The target, protein FAM136A-like isoform X1 from Psyllidae: MGEAANQKINNAVMKIMVDIDKQFLRKMQADMHRCSVKCCENKDATMEGVQECLEVCSAPFMRAQKYLQMEFEQYQTRLQRCVLDCNDEIKDKMGVNPKQSDMDAYTRQFESCAEKCVDKHIALLPTLFQKIKKYLSDNSSY

The starting binder, a nanobody numbered sequentially rather than by an antibody scheme: QVQLVESGGGLVQVGGSLRLSCVVSGSSFSFGTIGWYRQAPGKRREMVADIFLLGFTNYAGSVKGRFTISRDNAKKTSYLQMNNVKPEDTGVYYCRLDGLYDYWGQGTQVTVSS

The two are predicted to dock like this:
């Protein structure tokens, strides 16, 4: 039961990551490498000047990667808080010493609540994707 | 009942590699945080790595870049790939499932020898 929900949200997130790569990251990485080649071809630059040039070339791609890492970490944190709220709700029902005969029922209630968390967070993905696309479009240039 | 069984521990040479496995039986695996912890003799149990539902990971600074945690939801299994091991990695490695209930395995000994 929980395996299907886990697979569903992981597949949905992976699809978005693949789309971001194809639409933005791959081009940004290619641009970084083209920029870097020009840095290395500058025969008048000092060794330190080449390193500074390379750092400038890499900045847009590195900012994009850091932004994506932050957004998906925040997304996972929101999902985890939702699941923790499920924990708290079920623990309040259980009390201190729950009957062994009720443990399976509590586990099912928890899993049902956690599956709703998954569905809710899948529903947020289109909004997250639009936010990411706007950021990357606005910040894909030097 | 949920049970966690670690395996794959043993003796490994400095710089070597070892893969630990944690098999979870029971229902709560899918929504819990799976973690690996270790305890050296005379020291407190410390977090090594954990991984949640979407596969984003956290690592202790001392193992970052050398250890890799993963989870296989279909097999209800977590793996800890330990590469380039050091003497300070010696200890008992415990698997933890932090979900509705907090479950720990019995541990598996890892000993790094020169």
């Amino acid at each position: 039961m929980g395996e299907a929900a886990n697979q569903k949200i992981n597949n949905a997130v992976m699809k978005i990551m693949v789309d971001i790569d194809k639409q933005f990251l791959r081009k940004m990485q290619a641009d970084m490498h083209r920029c870097s080649v020009k840095c290395c071809e500058n025969k008048d630059a000092t060794m330190e000047g080449v390193q500074e040039c390379l750092e400038v070339c890499s900045a847009p791609f590195m900012r994009a990667q850091k932004y994506l890492q932050m957004e998906f970490e925040q997304y996972q944190t929101r999902l985890q808080r939702c699941v923790l709220d499920c924990n708290d709700e079920i623990k309040d029902k259980m009390g201190v010493n729950p009957k062994q005969s009720d443990m399976d029922a509590y586990t099912r209630q928890f899993e049902s609540c956690a599956e709703k968390c998954v569905d809710k967070h899948i529903a947020l993905l289109p909004t997250l994707f639009q936010k990411i696309k706007k950021y990357l479009s606005d910040n894909s240039s030097y | 009942q949920v049970q966690l069984v670690e395996s794959g521990g043993g003796l490994v040479q400095v710089g070597g590699s070892l893969r630990l496995s944690c098999v979870v039986s029971g229902s709560s695996f899918s929504f819990g945080t799976i973690g690996w912890y270790r305890q050296a003799p005379g020291k407190r149990r410390e977090m090594v790595a954990d991984i949640f539902l979407l596969g984003f990971t956290n690592y202790a600074g001392s193992v970052k870049g050398r250890f890799t945690i993963s989870r296989d939801n279909a097999k209800k299994t977590s793996y800890l790939q330990m590469n380039n091991v050091k003497p300070e990695d010696t200890g008992v490695y415990y698997c933890r499932l932090d979900g509705l209930y907090d479950y720990w395995g019995q541990g598996t000994q890892v000993t790094v020898s020169s």

The site was almost entirely helical. The binder's CDR1 loop reached target Gly2, Asn6 and Phe110, CDR2 lay along target Gln76, Leu79 and Gln80, and CDR3 met target Asn87 and Met94. Every structure and binding effect described here was computed, not measured.

The first design put arginine in place of Ser30 and glycine in place of Thr33, and was dropped as predicted to bind worse. Hydrogen bonds to target Gln80 and the Glu3 backbone disappeared, and binder Phe31 shifted off target Phe110. Either substitution could have been responsible.

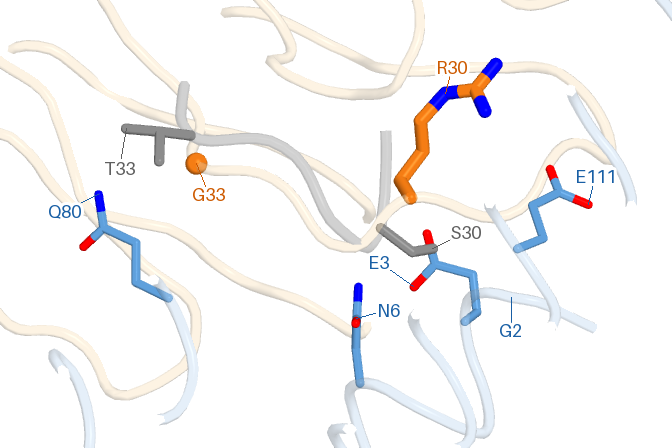
Arginine for Ser30 and glycine for Thr33, with old side chains gray, new ones orange, and target residues including Glu3, Asn6 and Gln80 blue. In every panel, a dashed line is a polar contact in that particular model; the text follows the consensus of the predictions, so the two can differ.

Threonine in place of Ser28, with valine in place of Thr33, lost heavily to the starting design on predicted affinity. Valine lacks the hydroxyl that let Thr33 bond to target Gln80, but no reliable structure emerged to show whether that mattered.

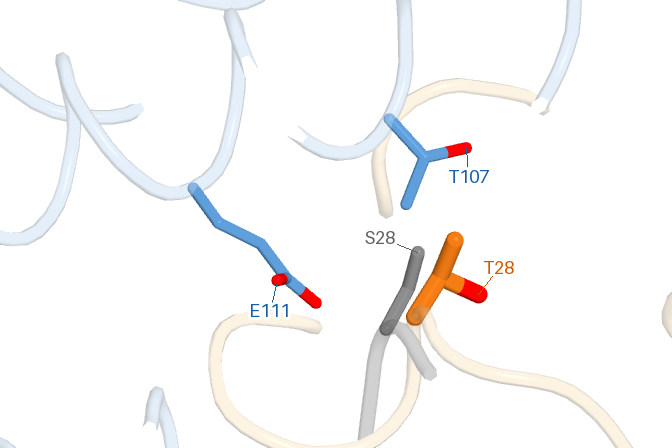
Threonine for Ser28, near target Thr107 and Glu111.

The binder bearing tryptophan in place of Ser30 and tyrosine in place of Leu54 was predicted to engage far less tightly, and its position was uncertain. Leu54 had nestled among target Ile9, Val13, Tyr75 and Leu79, a hydrophobic patch where a longer, hydroxyl-tipped ring may fit poorly.

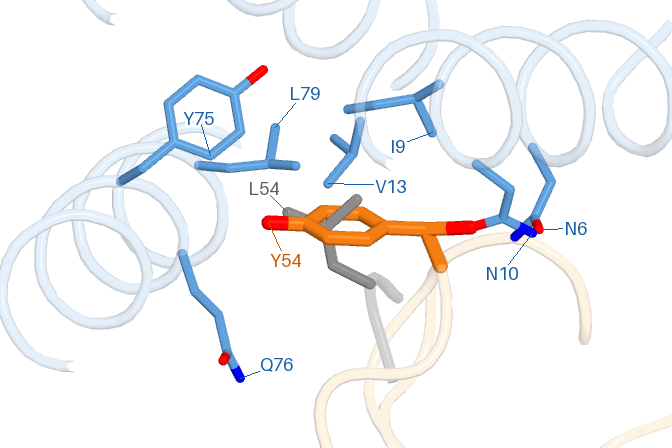
Tyrosine for Leu54, with target Ile9, Val13, Tyr75 and Leu79.

Next came tyrosine in place of Phe31, arginine in place of Phe52, isoleucine in place of Leu100 and phenylalanine in place of Tyr101. This design was dropped for much worse predicted binding and gave no dependable structure. The original residues had all touched hydrophobic target side chains, so added polarity at 31 and 52 was one possible cause.

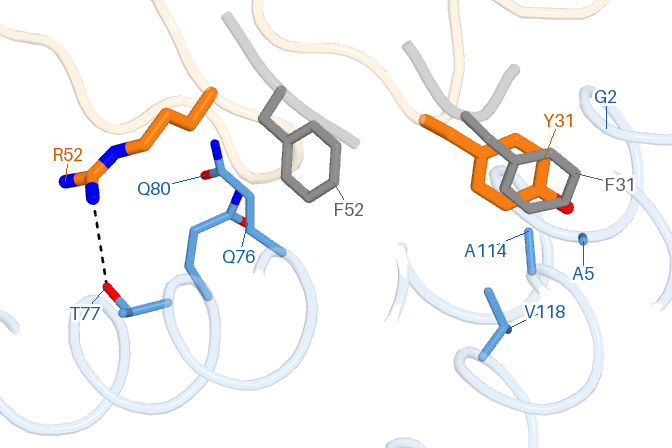
Tyrosine for Phe31 and arginine for Phe52, with target Gly2, Gln76, Gln80 and Ala114.

Isoleucine in place of Ser30, with alanine in place of Gly32, won on predicted affinity and became the working design. Ile30 traded serine's hydrogen bonds for packing against target Gly2, Glu3 and Asn6, while binder Ser28 gained a hydrogen bond to target Glu111. Ala32 made no lasting contact, though a residue less flexible than glycine may have steadied the loop.

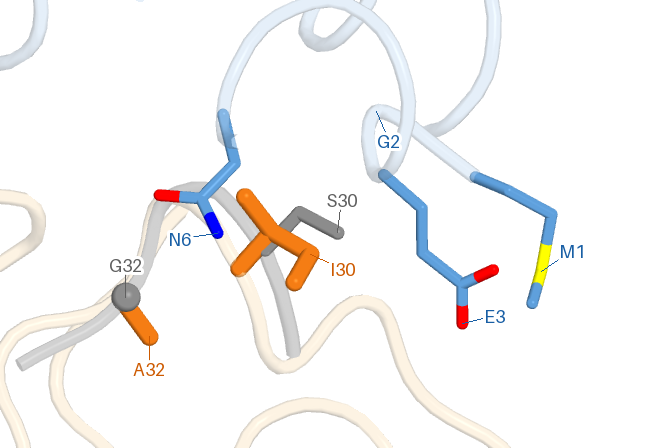
Isoleucine for Ser30 and alanine for Gly32, with target Gly2, Glu3 and Asn6.

The binder bearing isoleucine in place of Thr33 and lysine in place of Phe56 was predicted to engage more tightly, and both were kept. Ile33 only grazed target Gln80, so threonine's hydrogen bond appeared dispensable. Phe56 had touched target Phe72, Glu73 and Gln76, whereas Lys56 lay along Gln76, Thr77 and Gln80, a polar stretch that may suit lysine. With other contacts lost too, the structure did not fully explain the gain.

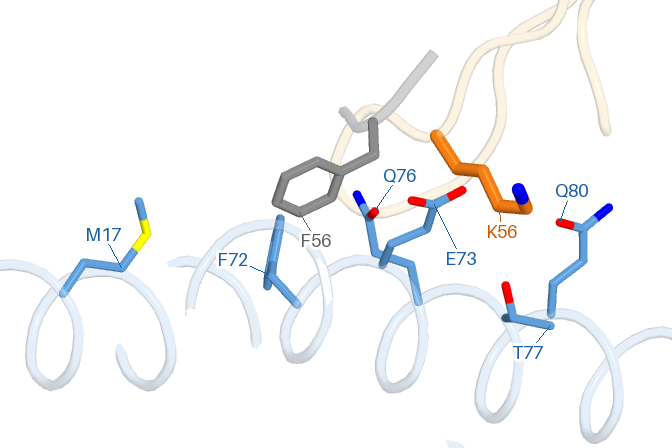
Lysine for Phe56, with target Phe72, Glu73, Gln76, Thr77 and Gln80.

The design with phenylalanine in place of Leu54 and arginine in place of Tyr101 was dropped, as it was computed to bind far worse. Phe54 lost leucine's contact with target Tyr75. Arg101 formed hydrogen bonds to target Gln100 and the Pro98 backbone but left Met94. The new polar bonds may not have repaid the lost hydrophobic packing.

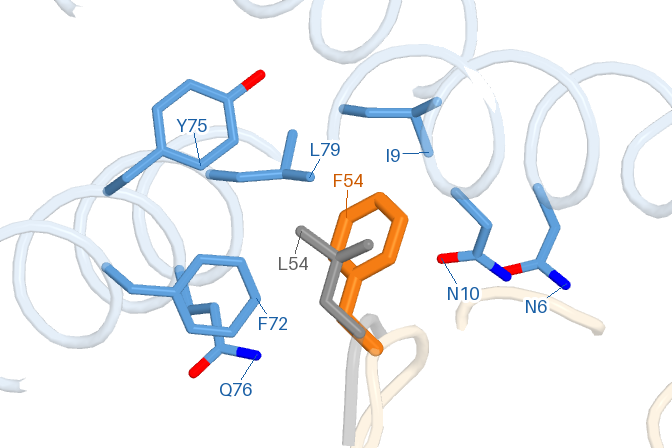
Phenylalanine for Leu54, with target Ile9, Tyr75, Gln76 and Leu79.

Another design combined tyrosine in place of Ile30, tryptophan in place of Phe31, leucine in place of Phe52 and threonine in place of Leu100. It beat the working design on predicted affinity and replaced it. Trp31 left target Glu111 and Glu115, reached Ala5 and Val83, and bonded through its backbone to Gln80, suggesting that the larger ring suited this hydrophobic surface. Tyr30 kept isoleucine's contacts and added a backbone hydrogen bond to target Asn6.

The smaller Leu52 touched only target Gln80, to which binder Leu53 now made a backbone hydrogen bond. Thr100 exchanged hydrophobic contacts for hydrogen bonds to target Asn87 and Lys91. No single substitution could be credited.

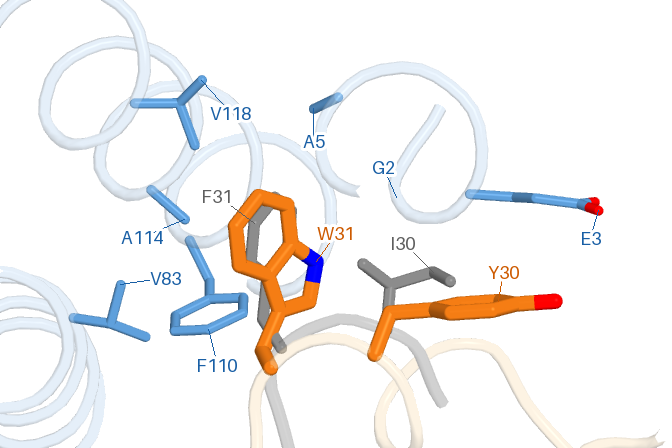
Tryptophan for Phe31 and tyrosine for Ile30, with target Gly2, Ala5, Val83 and Phe110.

With leucine in place of Gly55 and threonine in place of Tyr101, the binder was expected to engage far less tightly and could not be placed reliably. The Gly55 backbone had bonded to target Gln76, perhaps in a shape that favors glycine, and threonine may have been too short to reach target Met94 as tyrosine had.

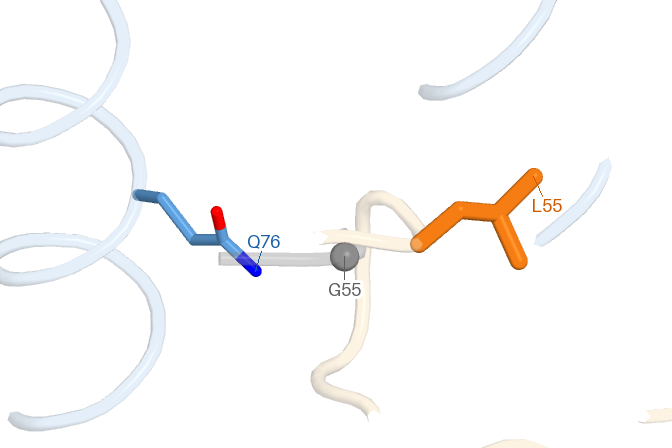
Leucine for Gly55, beside target Gln76.

The design with phenylalanine in place of both Leu52 and Lys56 was discarded for far worse predicted binding. The outgoing residues had covered target Gln80, Glu73 and Gln76, and no trustworthy structure showed what followed. Both phenylalanines had been present at the start, so their fit probably depended on neighbors that had since changed.

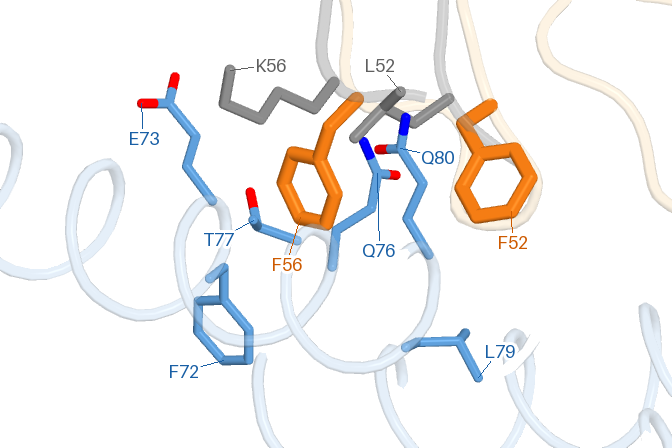
Phenylalanine for Leu52 and Lys56, with target Glu73, Gln76 and Gln80.

Methionine in place of Trp31, tyrosine in place of both Leu54 and Lys56, and serine in place of Gly99 together lost badly on predicted affinity. The new contacts were uncertain, but the design had removed both the broad ring against target Phe110 and the leucine against target Ile9, plausibly weakening separate anchors at once.

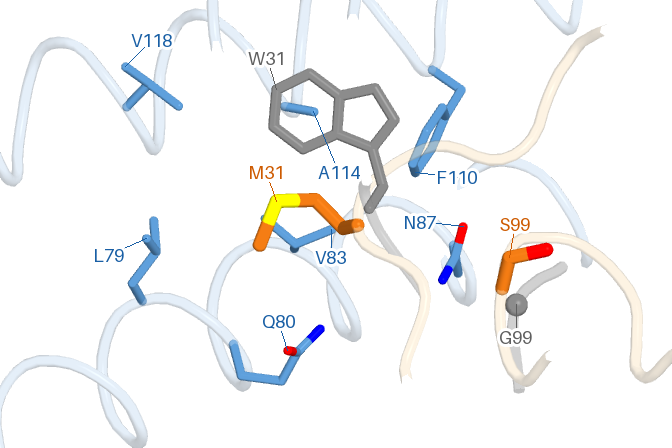
Methionine for Trp31 and serine for Gly99, laid onto the earlier design's pose, with target Val83, Asn87 and Phe110.

The binder bearing isoleucine in place of Leu54, methionine in place of Gly55, asparagine in place of Thr100 and isoleucine in place of Tyr101 was modelled as engaging much less tightly. Contacts with target Tyr75, Gln76, Asn87 and Met94 were all at stake, and without a credible structure the cause stayed open.

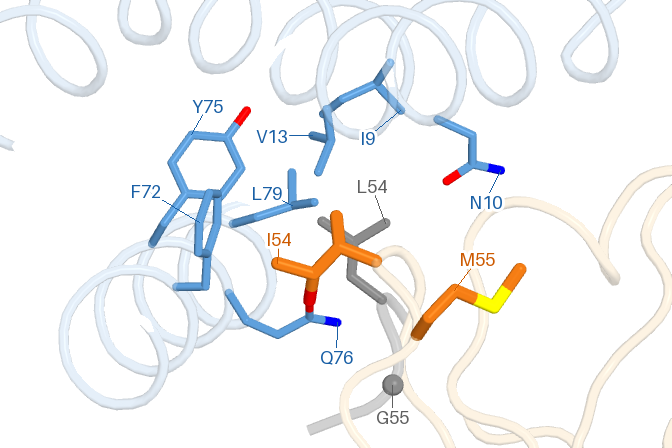
Isoleucine for Leu54 and methionine for Gly55, with target Ile9, Tyr75 and Gln76.

Arginine in place of Leu52, tyrosine in place of Leu53, and leucine in place of both Gly55 and Gly99 gave far worse predicted binding, and the design was dropped. No clear binding arrangement emerged. CDR2 had sat against target Gln76, Leu79, Gln80 and Val83, where the extra bulk may have crowded its backbone hydrogen bonds.

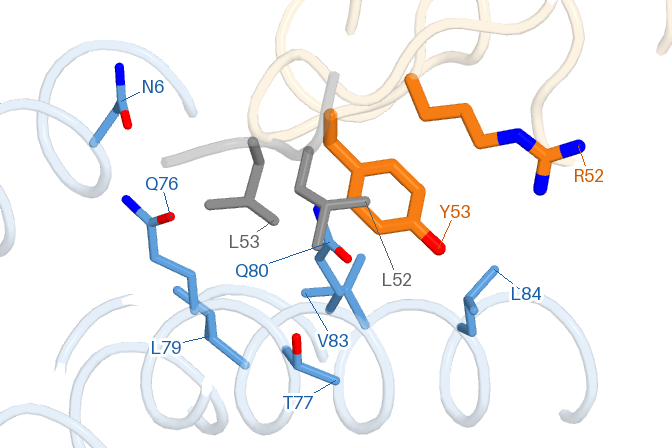
Tyrosine for Leu53 and arginine for Leu52, with target Leu79, Gln80 and Val83.

Against the working design, methionine in place of Trp31 with threonine in place of Leu53 lost by a wide margin on predicted affinity. Both outgoing residues had touched target Val83 and bonded through their backbones to Gln80. Smaller side chains may have underfilled this region, though the structure was too uncertain to tell.

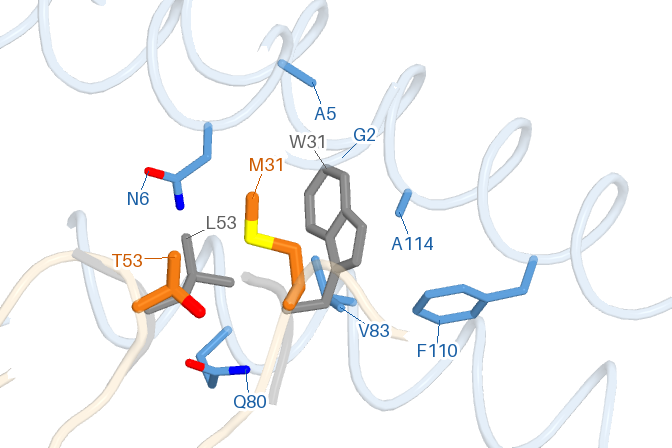
Methionine for Trp31 and threonine for Leu53, laid onto the earlier design's pose, with target Gln80, Val83 and Phe110.

The binder bearing isoleucine in place of Gly99 and leucine in place of Thr100 was predicted to engage more tightly and became the working design. Gly99 had merely brushed target Asn87, whereas Ile99 rested against Phe110. Leu100 gave up threonine's contacts with target Lys91 but bonded through its backbone to Asn87 and settled among Ile90, Met94, Thr107 and Phe110. Binder Asp98 gained a backbone hydrogen bond to target Asn87 and a salt bridge to Lys91. The pair thus seemed to cover hydrophobic surface while leaving the target's polar groups with partners.

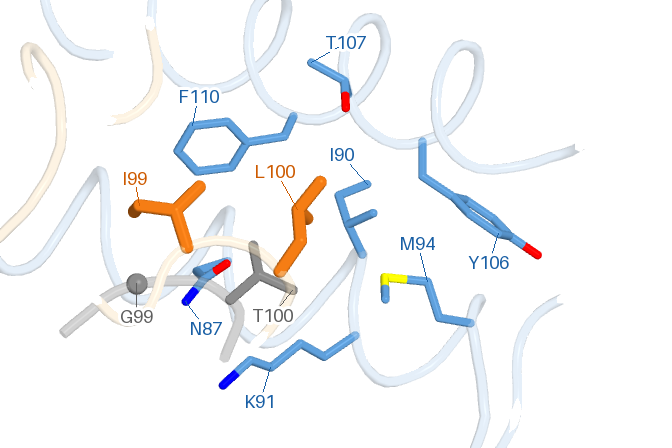
Isoleucine for Gly99 and leucine for Thr100, with target Asn87, Ile90, Met94 and Phe110.

The design with methionine in place of Leu53 and threonine in place of Leu54 was dropped for far worse predicted binding, and its contacts could not be established. Between them the leucines had covered target Ile9, Tyr75, Leu79 and Val83, which flexible methionine and small, polar threonine may have matched less well.

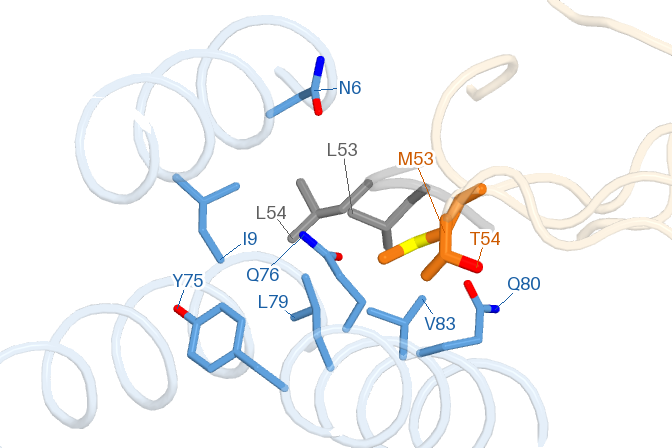
Methionine for Leu53 and threonine for Leu54, with target Ile9, Tyr75, Leu79 and Val83.

The best design overall carried Tyr30, Trp31, Ala32, Ile33, Leu52, Lys56 and Ile99, with the original Leu100 restored. It was predicted to bind far better than the start, with a confidently modelled interface.

Its sequence: QVQLVESGGGLVQVGGSLRLSCVVSGSSFYWAIIGWYRQAPGKRREMVADILLLGKTNYAGSVKGRFTISRDNAKKTSYLQMNNVKPEDTGVYYCRLDILYDYWGQGTQVTVSS

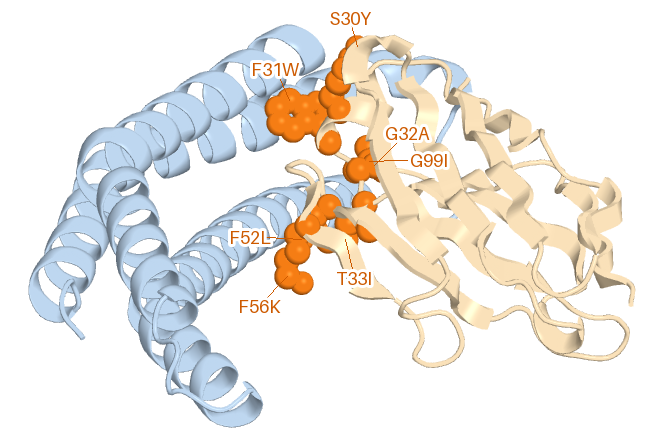
The final complex, with the target pale blue, the binder pale orange and side chains that differ from the start as orange spheres.

For this target, the predictions favored hydrophobic packing supported by backbone hydrogen bonds to its Gln76, Gln80 and Asn87. In the binder's CDR1, that meant a sizeable uncharged residue at 30, tryptophan at 31 against target Val83 and Phe110, and isoleucine at 33. In CDR2 it meant leucines at 52 to 54, glycine at 55 and lysine at 56. In CDR3 it meant Asp98 facing target Lys91, branched hydrophobic residues at 99 and 100, and Tyr101 against target Met94.

The predictions disfavored every design that replaced binder Leu53, Leu54, Gly55 or Tyr101, or that introduced methionine at 31 or arginine at 52. Because substitutions always came in groups, these preferences described combinations more securely than individual residues.